# A Nanobody on the MCM C-Terminal Domain of a Desulfurococcaceae Archaeon

The target was the minichromosome maintenance protein MCM C-terminal domain-containing protein from a Desulfurococcaceae archaeon.

Target sequence: MGELENFLSLRPQARARYLTILKLLINPLRWSEVRAGVSVKLKREVSDKQLTHYLKELIDYGLIEKPITST

Starting nanobody sequence: QVQLQESGGGLVQAGGSLRLSCAASGGIDSTNAIGWFRQAPGKEREFVAASSGRGGITYYADSVRGRFTISRDNAKNTVYLEMNSLKPEDTAVYYCAATGRFYLIGRFEQYIDFWGQGTQVTVSS

Predicted structure:
């Protein structure tokens, strides 16, 4: 609880975007599913590059876990 | 190419201890969460414990809390399950597990894509 508010307080301009991503991840999702959900909720506000950045920030802070990347 | 290999299982007396190892490779590294599940004969596979990829947060099923400890050696890309105060009901095949999905911290158990072959733990009374 406090960790989420600490994270968001440092990133006030993107608060709604982070909360949208976290709500989508109530069920675990692959990248393409996250992208699709963000497009429905936020339309054209978030580019793929921005989405990748937001996911990385959430991972680095410890709010979500990184998927295994198959190559 | 993704590989999870468990080891360290065996026969132990009730009250005893074992340490299981899960060696990870092929696209799994210290930034990925790894967990343990177990399956007793005639039962469904159940969650035991998980270690977050950032190395700080651990999760335990209620049935093992206080008795089992999950830990991680990032240099070896290996996750350990230290099992103490073992009971006959802990008898099961123990599986290492990982996922290819994004998920909220603490929600490891619902969508596992990758499993090891398992290691048998037998606790005699």
């Amino acid at each position: 609880m406090g960790e989420l508010e600490n994270f968001l307080s440092l990133r006030p301009q993107a608060r709604a975007r982070y909360l949208t991503i976290l709500k989508l991840l109530i069920n675990p999702l692959r990248w393409s599913e996250v992208r699709a959900g963000v497009s429905v909720k936020l339309k054209r506000e978030v580019s793929d590059k921005q989405l990748t950045h937001y996911l990385k920030e959430l991972i680095d802070y410890g709010l979500i876990e990184k998927p295994i990347t198959s190559t | 190419q993704v590989q999870l290999q468990e080891s360290g299982g065996g026969l132990v007396q009730a009250g005893g201890s074992l340490r299981l190892s899960c060696a990870a490779s092929g696209g799994i590294d210290s930034t990925n969460a790894i967990g343990w599940f177990r399956q007793a004969p005639g039962k469904e596979r159940e969650f035991v414990a998980a270690s977050s990829g950032r190395g700080g947060i651990t999760y335990y099923a209620d049935s093992v809390r206080g008795r089992f400890t999950i830990s991680r050696d990032n240099a070896k890309n290996t996750v350990y399950l230290e099992m103490n105060s073992l009971k006959p009901e802990d008898t099961a095949v123990y599986y290492c597990a990982a996922t290819g999905r994004f998920y909220l911290i603490g929600r490891f158990e619902q969508y596992i894509d990758f499993w090891g072959q398992g290691t048998q733990v037998t606790v005699s009374s």

Everything said here about structure and binding came from computer prediction, and none of it was measured.

## CDR3 and CDR1: Arg101 and Asp29

Trial 1 was Arg101Trp. Its outcome for engagement of the target was, by prediction, a loss of plain size, so the starting design stayed the incumbent. Residues are numbered straight along each chain, and Arg101 sat in the binder's CDR3. It rested against the target's Pro28 and Leu29, with the target's Arg30, another positive charge, close by. One might expect an uncharged aromatic to suit that spot. But the model found no placement for Trp101 that could be trusted, so the contacts could not say why it fell short.

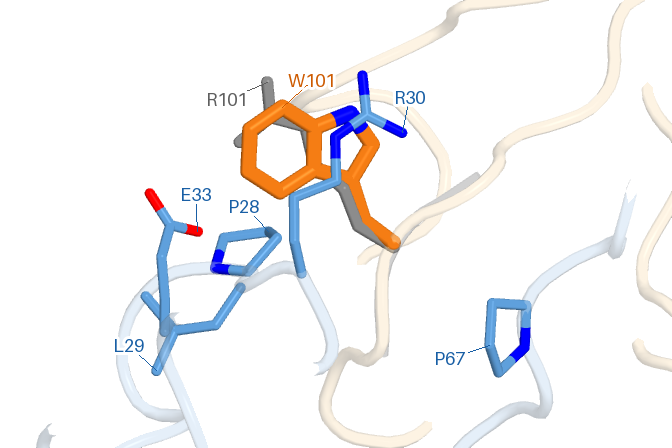
Close-up of Arg101Trp near the target's Pro28, Leu29, Arg30, Glu33 and Pro67, with the old side chain in gray, the new one in orange and the target in blue. These views use one predicted model apiece and draw its polar contacts as dashes; the discussion ignores those that don't recur across predictions.

Trial 2 was Asp29His. In terms of predicted binding, it was neither a gain nor a loss relative to the incumbent, which was kept. Asp29, in CDR1, had formed a salt bridge with the target's Lys66. His29 held no lasting contact with the target, and the hydrogen bond from the binder's Thr31 to Lys66 went too. Elsewhere, the binder's Glu109 came to rest on the target's Pro28. The likely reading is that the salt bridge, being at an exposed lysine, had contributed little overall.

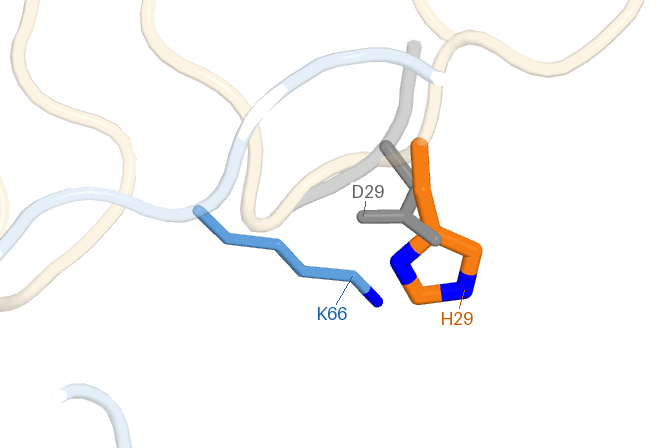
Close-up of Asp29His beside the target's Lys66.

## The two sides of CDR3: Gly100, Ile105 and Tyr111

Trial 3 was Gly100Phe. So here's the deal with that variant: it was predicted to bind the target far better, and it became the new incumbent. Gly100, in CDR3, had no side chain to offer and made only marginal contact with the target's Arg30, Pro67 and Ile68. Phe100 lay against Arg30, Ile68 and Ser70. The binder's Gly27 also gained a backbone-to-backbone hydrogen bond with the target's Thr69. The gain probably came from a large nonpolar ring covering surface that glycine had left open.

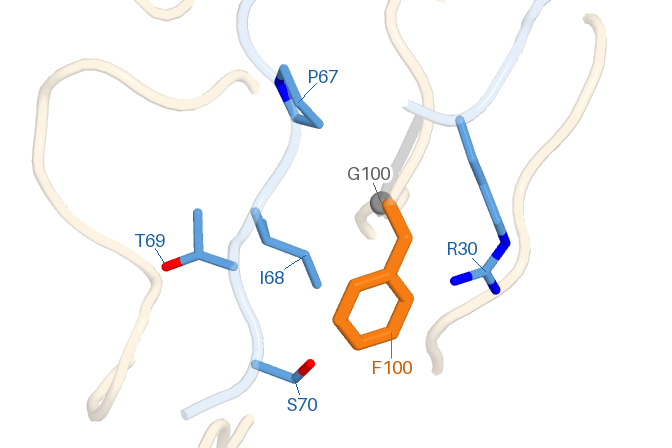
Close-up of Gly100Phe with the target's Arg30, Pro67, Ile68, Thr69 and Ser70.

Trial 4 was Ile105Ala + Tyr111Arg. The note beside it would read: probably a better binder, by a plain margin. Both substitutions were carried forward. In CDR3, Ile105 had touched the target's Leu63 and Glu65 and shared a backbone-to-backbone hydrogen bond with Leu63. Ala105 kept that bond and the Leu63 contact but let go of Glu65. At the other position, Arg111 replaced Tyr111 against the target's Pro28. A salt bridge that the incumbent's Arg101 had made with the target's Glu33 disappeared. On paper that was a net loss of contacts, so the list did not explain the gain, and the two substitutions were never separated.

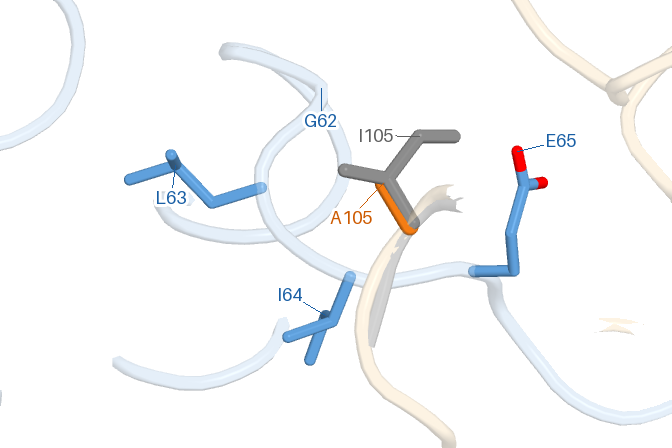
Close-up of Ile105Ala near the target's Gly62, Leu63, Ile64 and Glu65.

## The middle of CDR3: Leu104, Arg101, Phe102 and Tyr103

Trial 5 was Leu104Ile. What it was predicted to do to binding was weaken it, and by a large amount, so the incumbent stood. Leu104 had been buried against the target's Leu25 and Ile26. Ile104 met Leu22 and Leu25 instead. Further away, three binder contacts were lost: Gly27's backbone bond to Thr69, Arg54's salt bridge with Asp60 and Phe102's contact with Arg30. Leucine and isoleucine match in size and greasiness but branch at different points, so side-chain shape was the probable culprit.

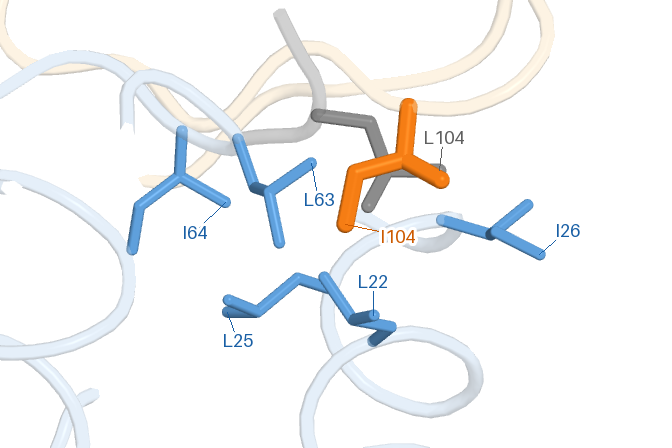
Close-up of Leu104Ile among the target's Leu22, Leu25, Ile26, Leu63 and Ile64.

Trial 6 was Gly27Ser + Arg101Pro. Its binding outlook was strongly negative, again as a prediction, and neither substitution was kept. Gly27, in CDR1, had been sharing its backbone bond with the target's Thr69, while Arg101 still sat on Pro28 and Leu29. With both changed, the model gave no dependable position for either new residue. Proline stiffens a backbone, which may have disturbed CDR3, but the pair was tested only together and the blame could not be divided.

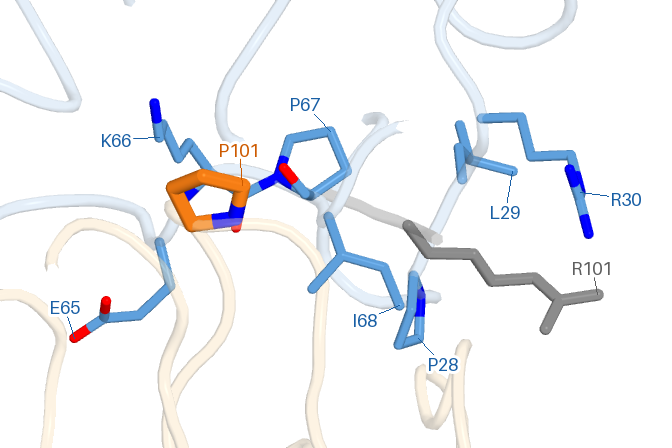
Close-up of Arg101Pro, laid onto the earlier design's pose, near the target's Pro28, Leu29, Arg30, Glu65, Lys66, Pro67 and Ile68.

Trial 7 was Phe102Ser + Tyr103Trp. The predicted outcome for engagement of the target was a large loss, and the incumbent remained in place. Phe102 had filled a mostly nonpolar pocket made by the target's Leu25, Arg30, Trp31, Leu55, Ile59 and Pro67, with a backbone-to-backbone hydrogen bond to Leu29. Tyr103, next to it, had touched Pro28 and Glu65 and bonded to Glu65 through the backbone. No reliable pose emerged for either replacement. Serine is small and polar, a poor match for such a pocket, so it was the likelier problem, though the trial could not prove it.

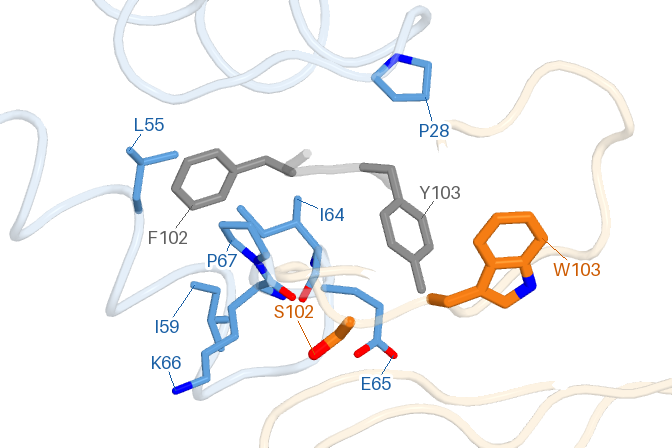
Close-up of Phe102Ser and Tyr103Trp, laid onto the earlier design's pose, near the target's Pro28, Leu55, Ile59, Ile64, Glu65, Lys66 and Pro67.

Trial 8 was Arg101Met. In terms of predicted binding, it was a long step backward from the incumbent, which was retained. Met101 kept the contacts with the target's Pro28 and Leu29 and added one with Arg30. Yet the whole pose moved, and the binder's Phe102 lost its own contact with Arg30. Methionine removed the awkward pairing of like charges, and the prediction still got much worse. The local contacts therefore did not account for the result; the shifted pose was the only visible clue.

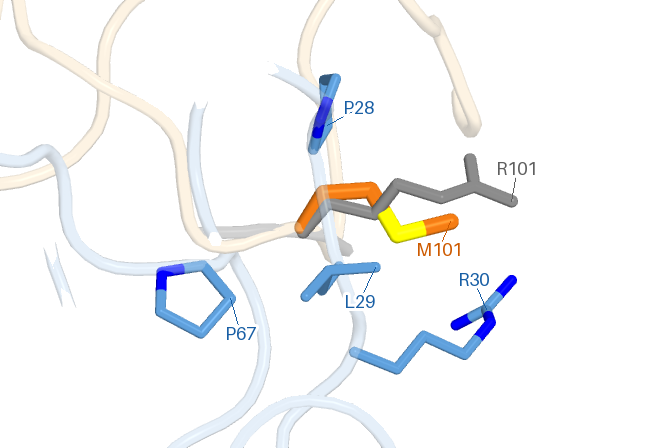
Close-up of Arg101Met with the target's Pro28, Leu29, Arg30 and Pro67.

## CDR1 and CDR2: Asn32, Ser52 and Arg54

Trial 9 was Asn32Ser. So here's the deal with this one: it was predicted to bind the target worse, by a plain margin, and was not carried on. The side chain of Asn32, in CDR1, had made hydrogen bonds to the target's backbone at Lys66 and Pro67 while resting on Ile68. Ser32 kept the bond at Pro67 and the Ile68 contact but lost the one at Lys66. The binder's Asp29 regained its salt bridge with Lys66, while Gly27's bond to Thr69 vanished. The shorter serine side chain probably could not serve both backbone sites at once.

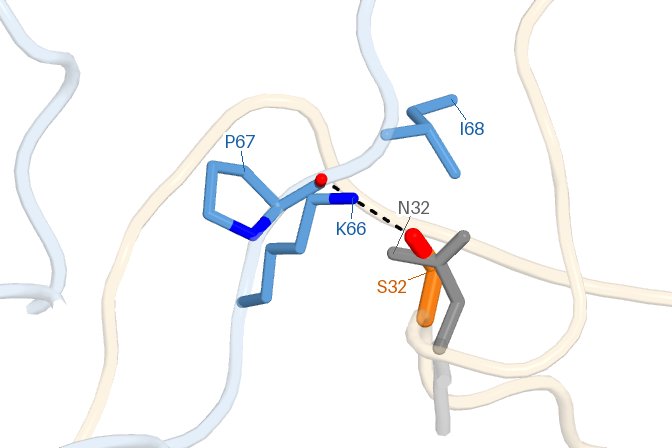
Close-up of Asn32Ser with the target's Lys66, Pro67 and Ile68.

Trial 10 was Ser52Asp + Leu104Ile. The note here: probably a much worse binder, with the incumbent unchanged. Ser52, in CDR2, had only grazed the target's Glu65, and Leu104 was in its usual place on Leu25 and Ile26. Neither new side chain could be placed with confidence. Leu104Ile had already been predicted to do great harm alone, so it may explain most of this. Setting an aspartate near a glutamate also risks repulsion, but Ser52Asp was not tested by itself.

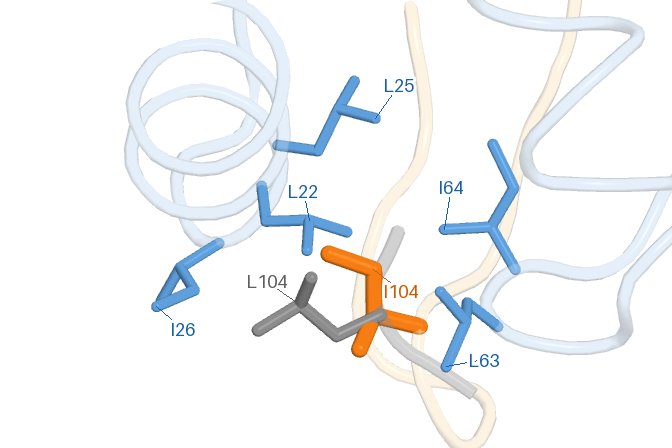
Close-up of Leu104Ile among the target's Leu22, Leu25, Ile26, Leu63 and Ile64.

Trial 11 was Arg54Tyr + Arg101Ile. What the pair was predicted to do to binding was weaken it severely, and the incumbent held. Arg54, in CDR2, had paired its positive charge with the target's Asp60 and touched Ile59; tyrosine cannot replace that charge. Arg101 was on Pro28 and Leu29 as before. The model was unsure where either replacement went. Losing the charge pair may have hurt, but so may the change at 101, and the trial left the two entangled.

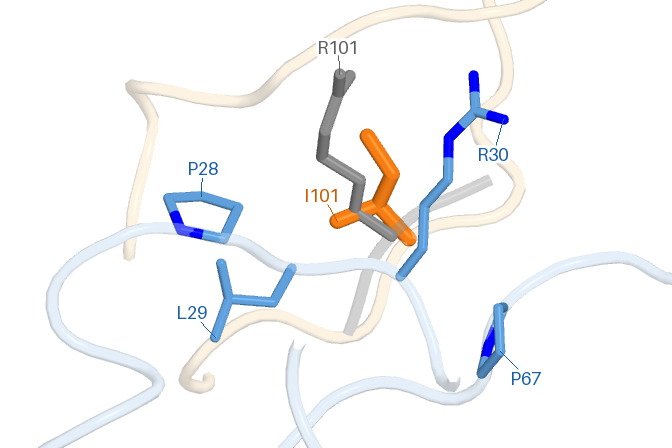
Close-up of Arg101Ile with the target's Pro28, Leu29, Arg30 and Pro67.

Trial 12 was Ser52Tyr. Its predicted binding outlook was negative, a plain loss, and Ser52 stayed. Tyr52 did settle on the target's Glu65, where serine had made only slight contact. The binder's Asp29 also picked up a salt bridge with Lys66. Against that, Gly53 lost its backbone hydrogen bond to Glu65, and Arg54 lost its salt bridge with Asp60. The bulk of tyrosine probably displaced its neighbors in CDR2, costing more than its own contact returned.

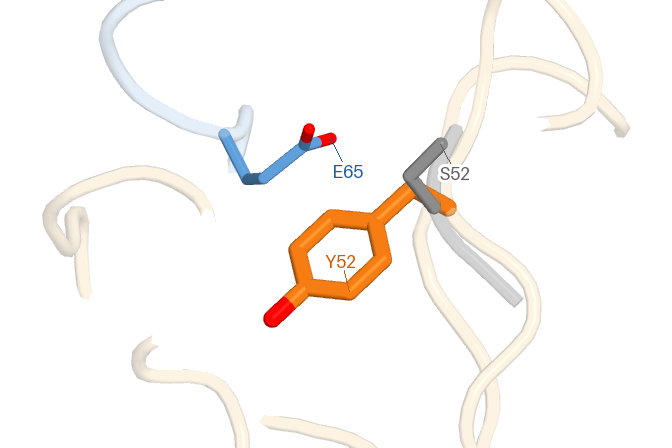
Close-up of Ser52Tyr beside the target's Glu65.

## Aromatics and neighbors in CDR3: Phe102, Tyr103, Phe100 and Arg101

Trial 13 was Phe102Tyr. The predicted outcome for engagement of the target was no real change, so the incumbent kept its phenylalanine. Tyr102 stayed in the pocket with Leu25, Trp31, Leu55, Ile59 and Pro67, and kept the backbone bond to Leu29. Only the contact with the target's Arg30 dropped away. The aromatic ring seemed to be what mattered here, with the added hydroxyl neither helping nor hurting noticeably.

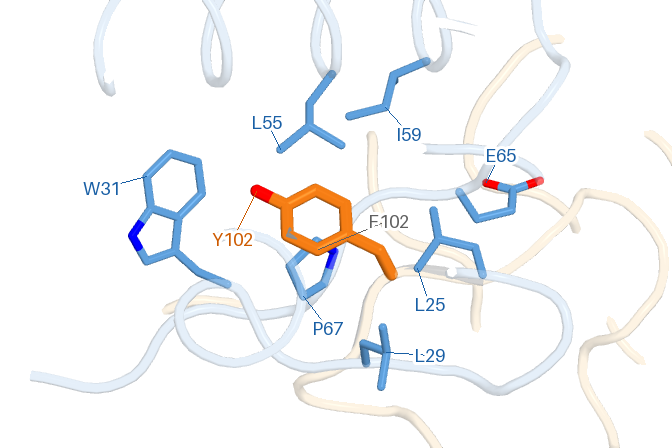
Close-up of Phe102Tyr with the target's Leu25, Leu29, Trp31, Leu55, Ile59, Glu65 and Pro67.

Trial 14 was Tyr103Phe. In terms of predicted binding, it was a plain improvement over the incumbent, and it took over that role. Phe103 made the same contacts as Tyr103: Pro28, Glu65 and the backbone-to-backbone bond with Glu65. Next door, Phe102 added a contact with the target's Lys66. The tyrosine's hydroxyl had made no recorded hydrogen bond to the target, so removing a polar group that went unused may have helped a little.

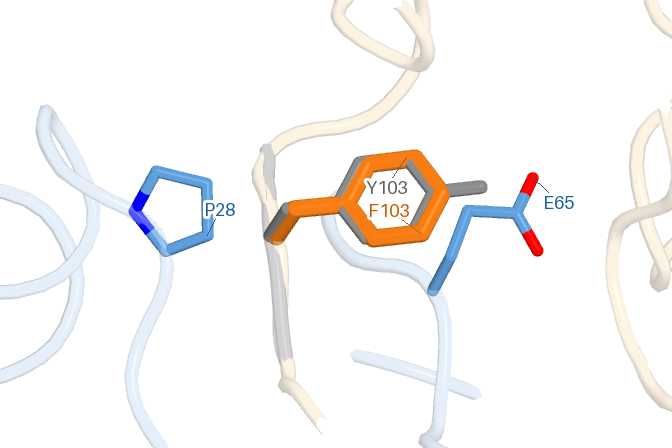
Close-up of Tyr103Phe with the target's Pro28 and Glu65.

Trial 15 was Phe100Ser. So here's the deal: the variant was predicted to bind the target worse, by a plain margin, and Phe100 was kept. Ser100 gained a hydrogen bond to the target's Arg30 but gave up the contacts with Ile68 and Ser70. The binder's Val2 moved onto Ile68, apparently not enough to compensate. This agreed with the earlier gain from Gly100Phe: a large nonpolar side chain seemed to suit this patch better than a tiny one.

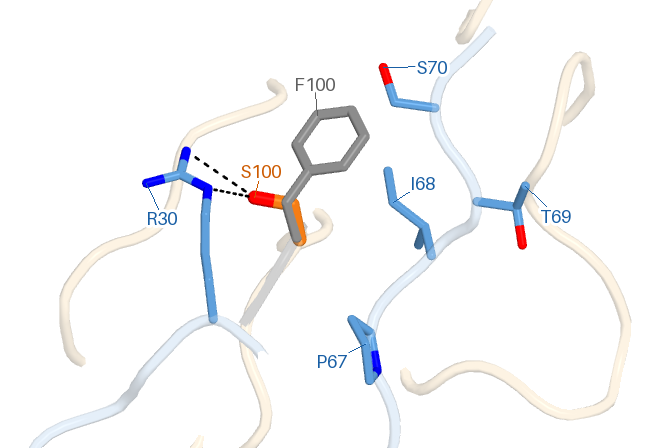
Close-up of Phe100Ser with the target's Arg30, Pro67, Ile68, Thr69 and Ser70.

Trial 16 was Gly27Lys + Arg101Leu. The note: probably a worse binder, plainly so, and the incumbent was unchanged. Lys27 touched the target's Thr69 and Thr71 but lost the glycine's backbone bond to Thr69. Leu101 kept Pro28 and Leu29 and added Arg30, while Phe100 lost its own contact with Arg30. Those exchanges roughly balanced, so the contacts gave no clear reason, and neither substitution could be singled out.

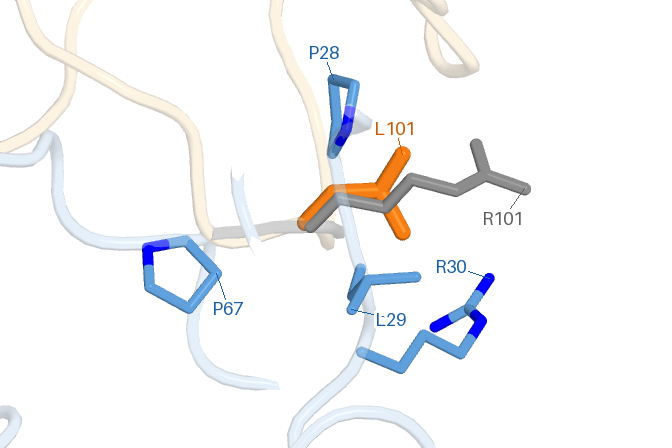
Close-up of Arg101Leu with the target's Pro28, Leu29, Arg30 and Pro67.

## The whole interface

The best design overall was the one carrying Gly100Phe, Ile105Ala + Tyr111Arg and Tyr103Phe. It was predicted to bind far better than the starting nanobody, with a confidently modelled interface.

Final nanobody sequence: QVQLQESGGGLVQAGGSLRLSCAASGGIDSTNAIGWFRQAPGKEREFVAASSGRGGITYYADSVRGRFTISRDNAKNTVYLEMNSLKPEDTAVYYCAATFRFFLAGRFEQRIDFWGQGTQVTVSS

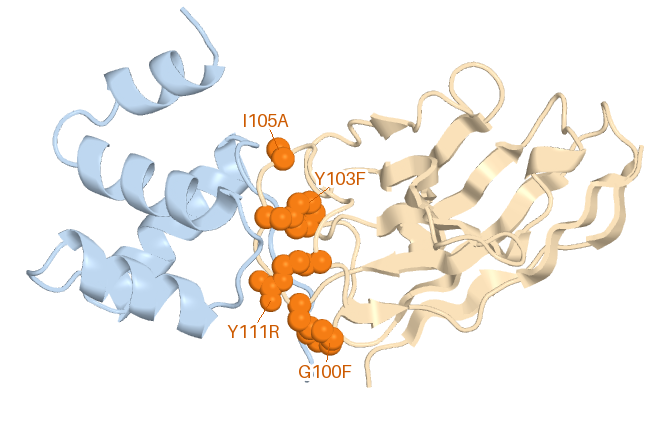
The whole final complex, with the target in pale blue, the binder in pale orange and the side chains that differ from the start as orange spheres.

## What this target wants from a binder

The predictions favored a CDR3 rich in nonpolar side chains. Position 102 carried the center, filling the pocket around the target's Leu25, Trp31, Leu55, Ile59 and Pro67. It wanted an aromatic, and phenylalanine and tyrosine served about equally. Position 100 wanted phenylalanine over glycine or serine, to cover Arg30, Ile68 and Ser70. Position 103 favored phenylalanine over tyrosine; tryptophan was seen only alongside Phe102Ser, so it stayed unjudged. Position 104 wanted leucine, and the near-identical isoleucine was best avoided.

Arg101 was best left alone. Tryptophan and methionine each did worse there on their own, and proline, isoleucine and leucine did worse in pairs, though the contacts never showed why. Alanine at 105 and arginine at 111 were favored as a pair, with their separate shares unknown.

In CDR1, Asn32 was worth keeping for its side-chain bonds to the target's backbone at Lys66 and Pro67, while position 29 accepted aspartate or histidine. In CDR2, position 52 favored small serine over bulky tyrosine. Gly27 and Arg54 were changed only together with Arg101, so the case for keeping them was weaker, and the final model no longer showed Arg54's salt bridge with Asp60.

The broader lesson was to fill the nonpolar pocket with well-shaped side chains, and to be wary of trading an established contact for a new one nearby.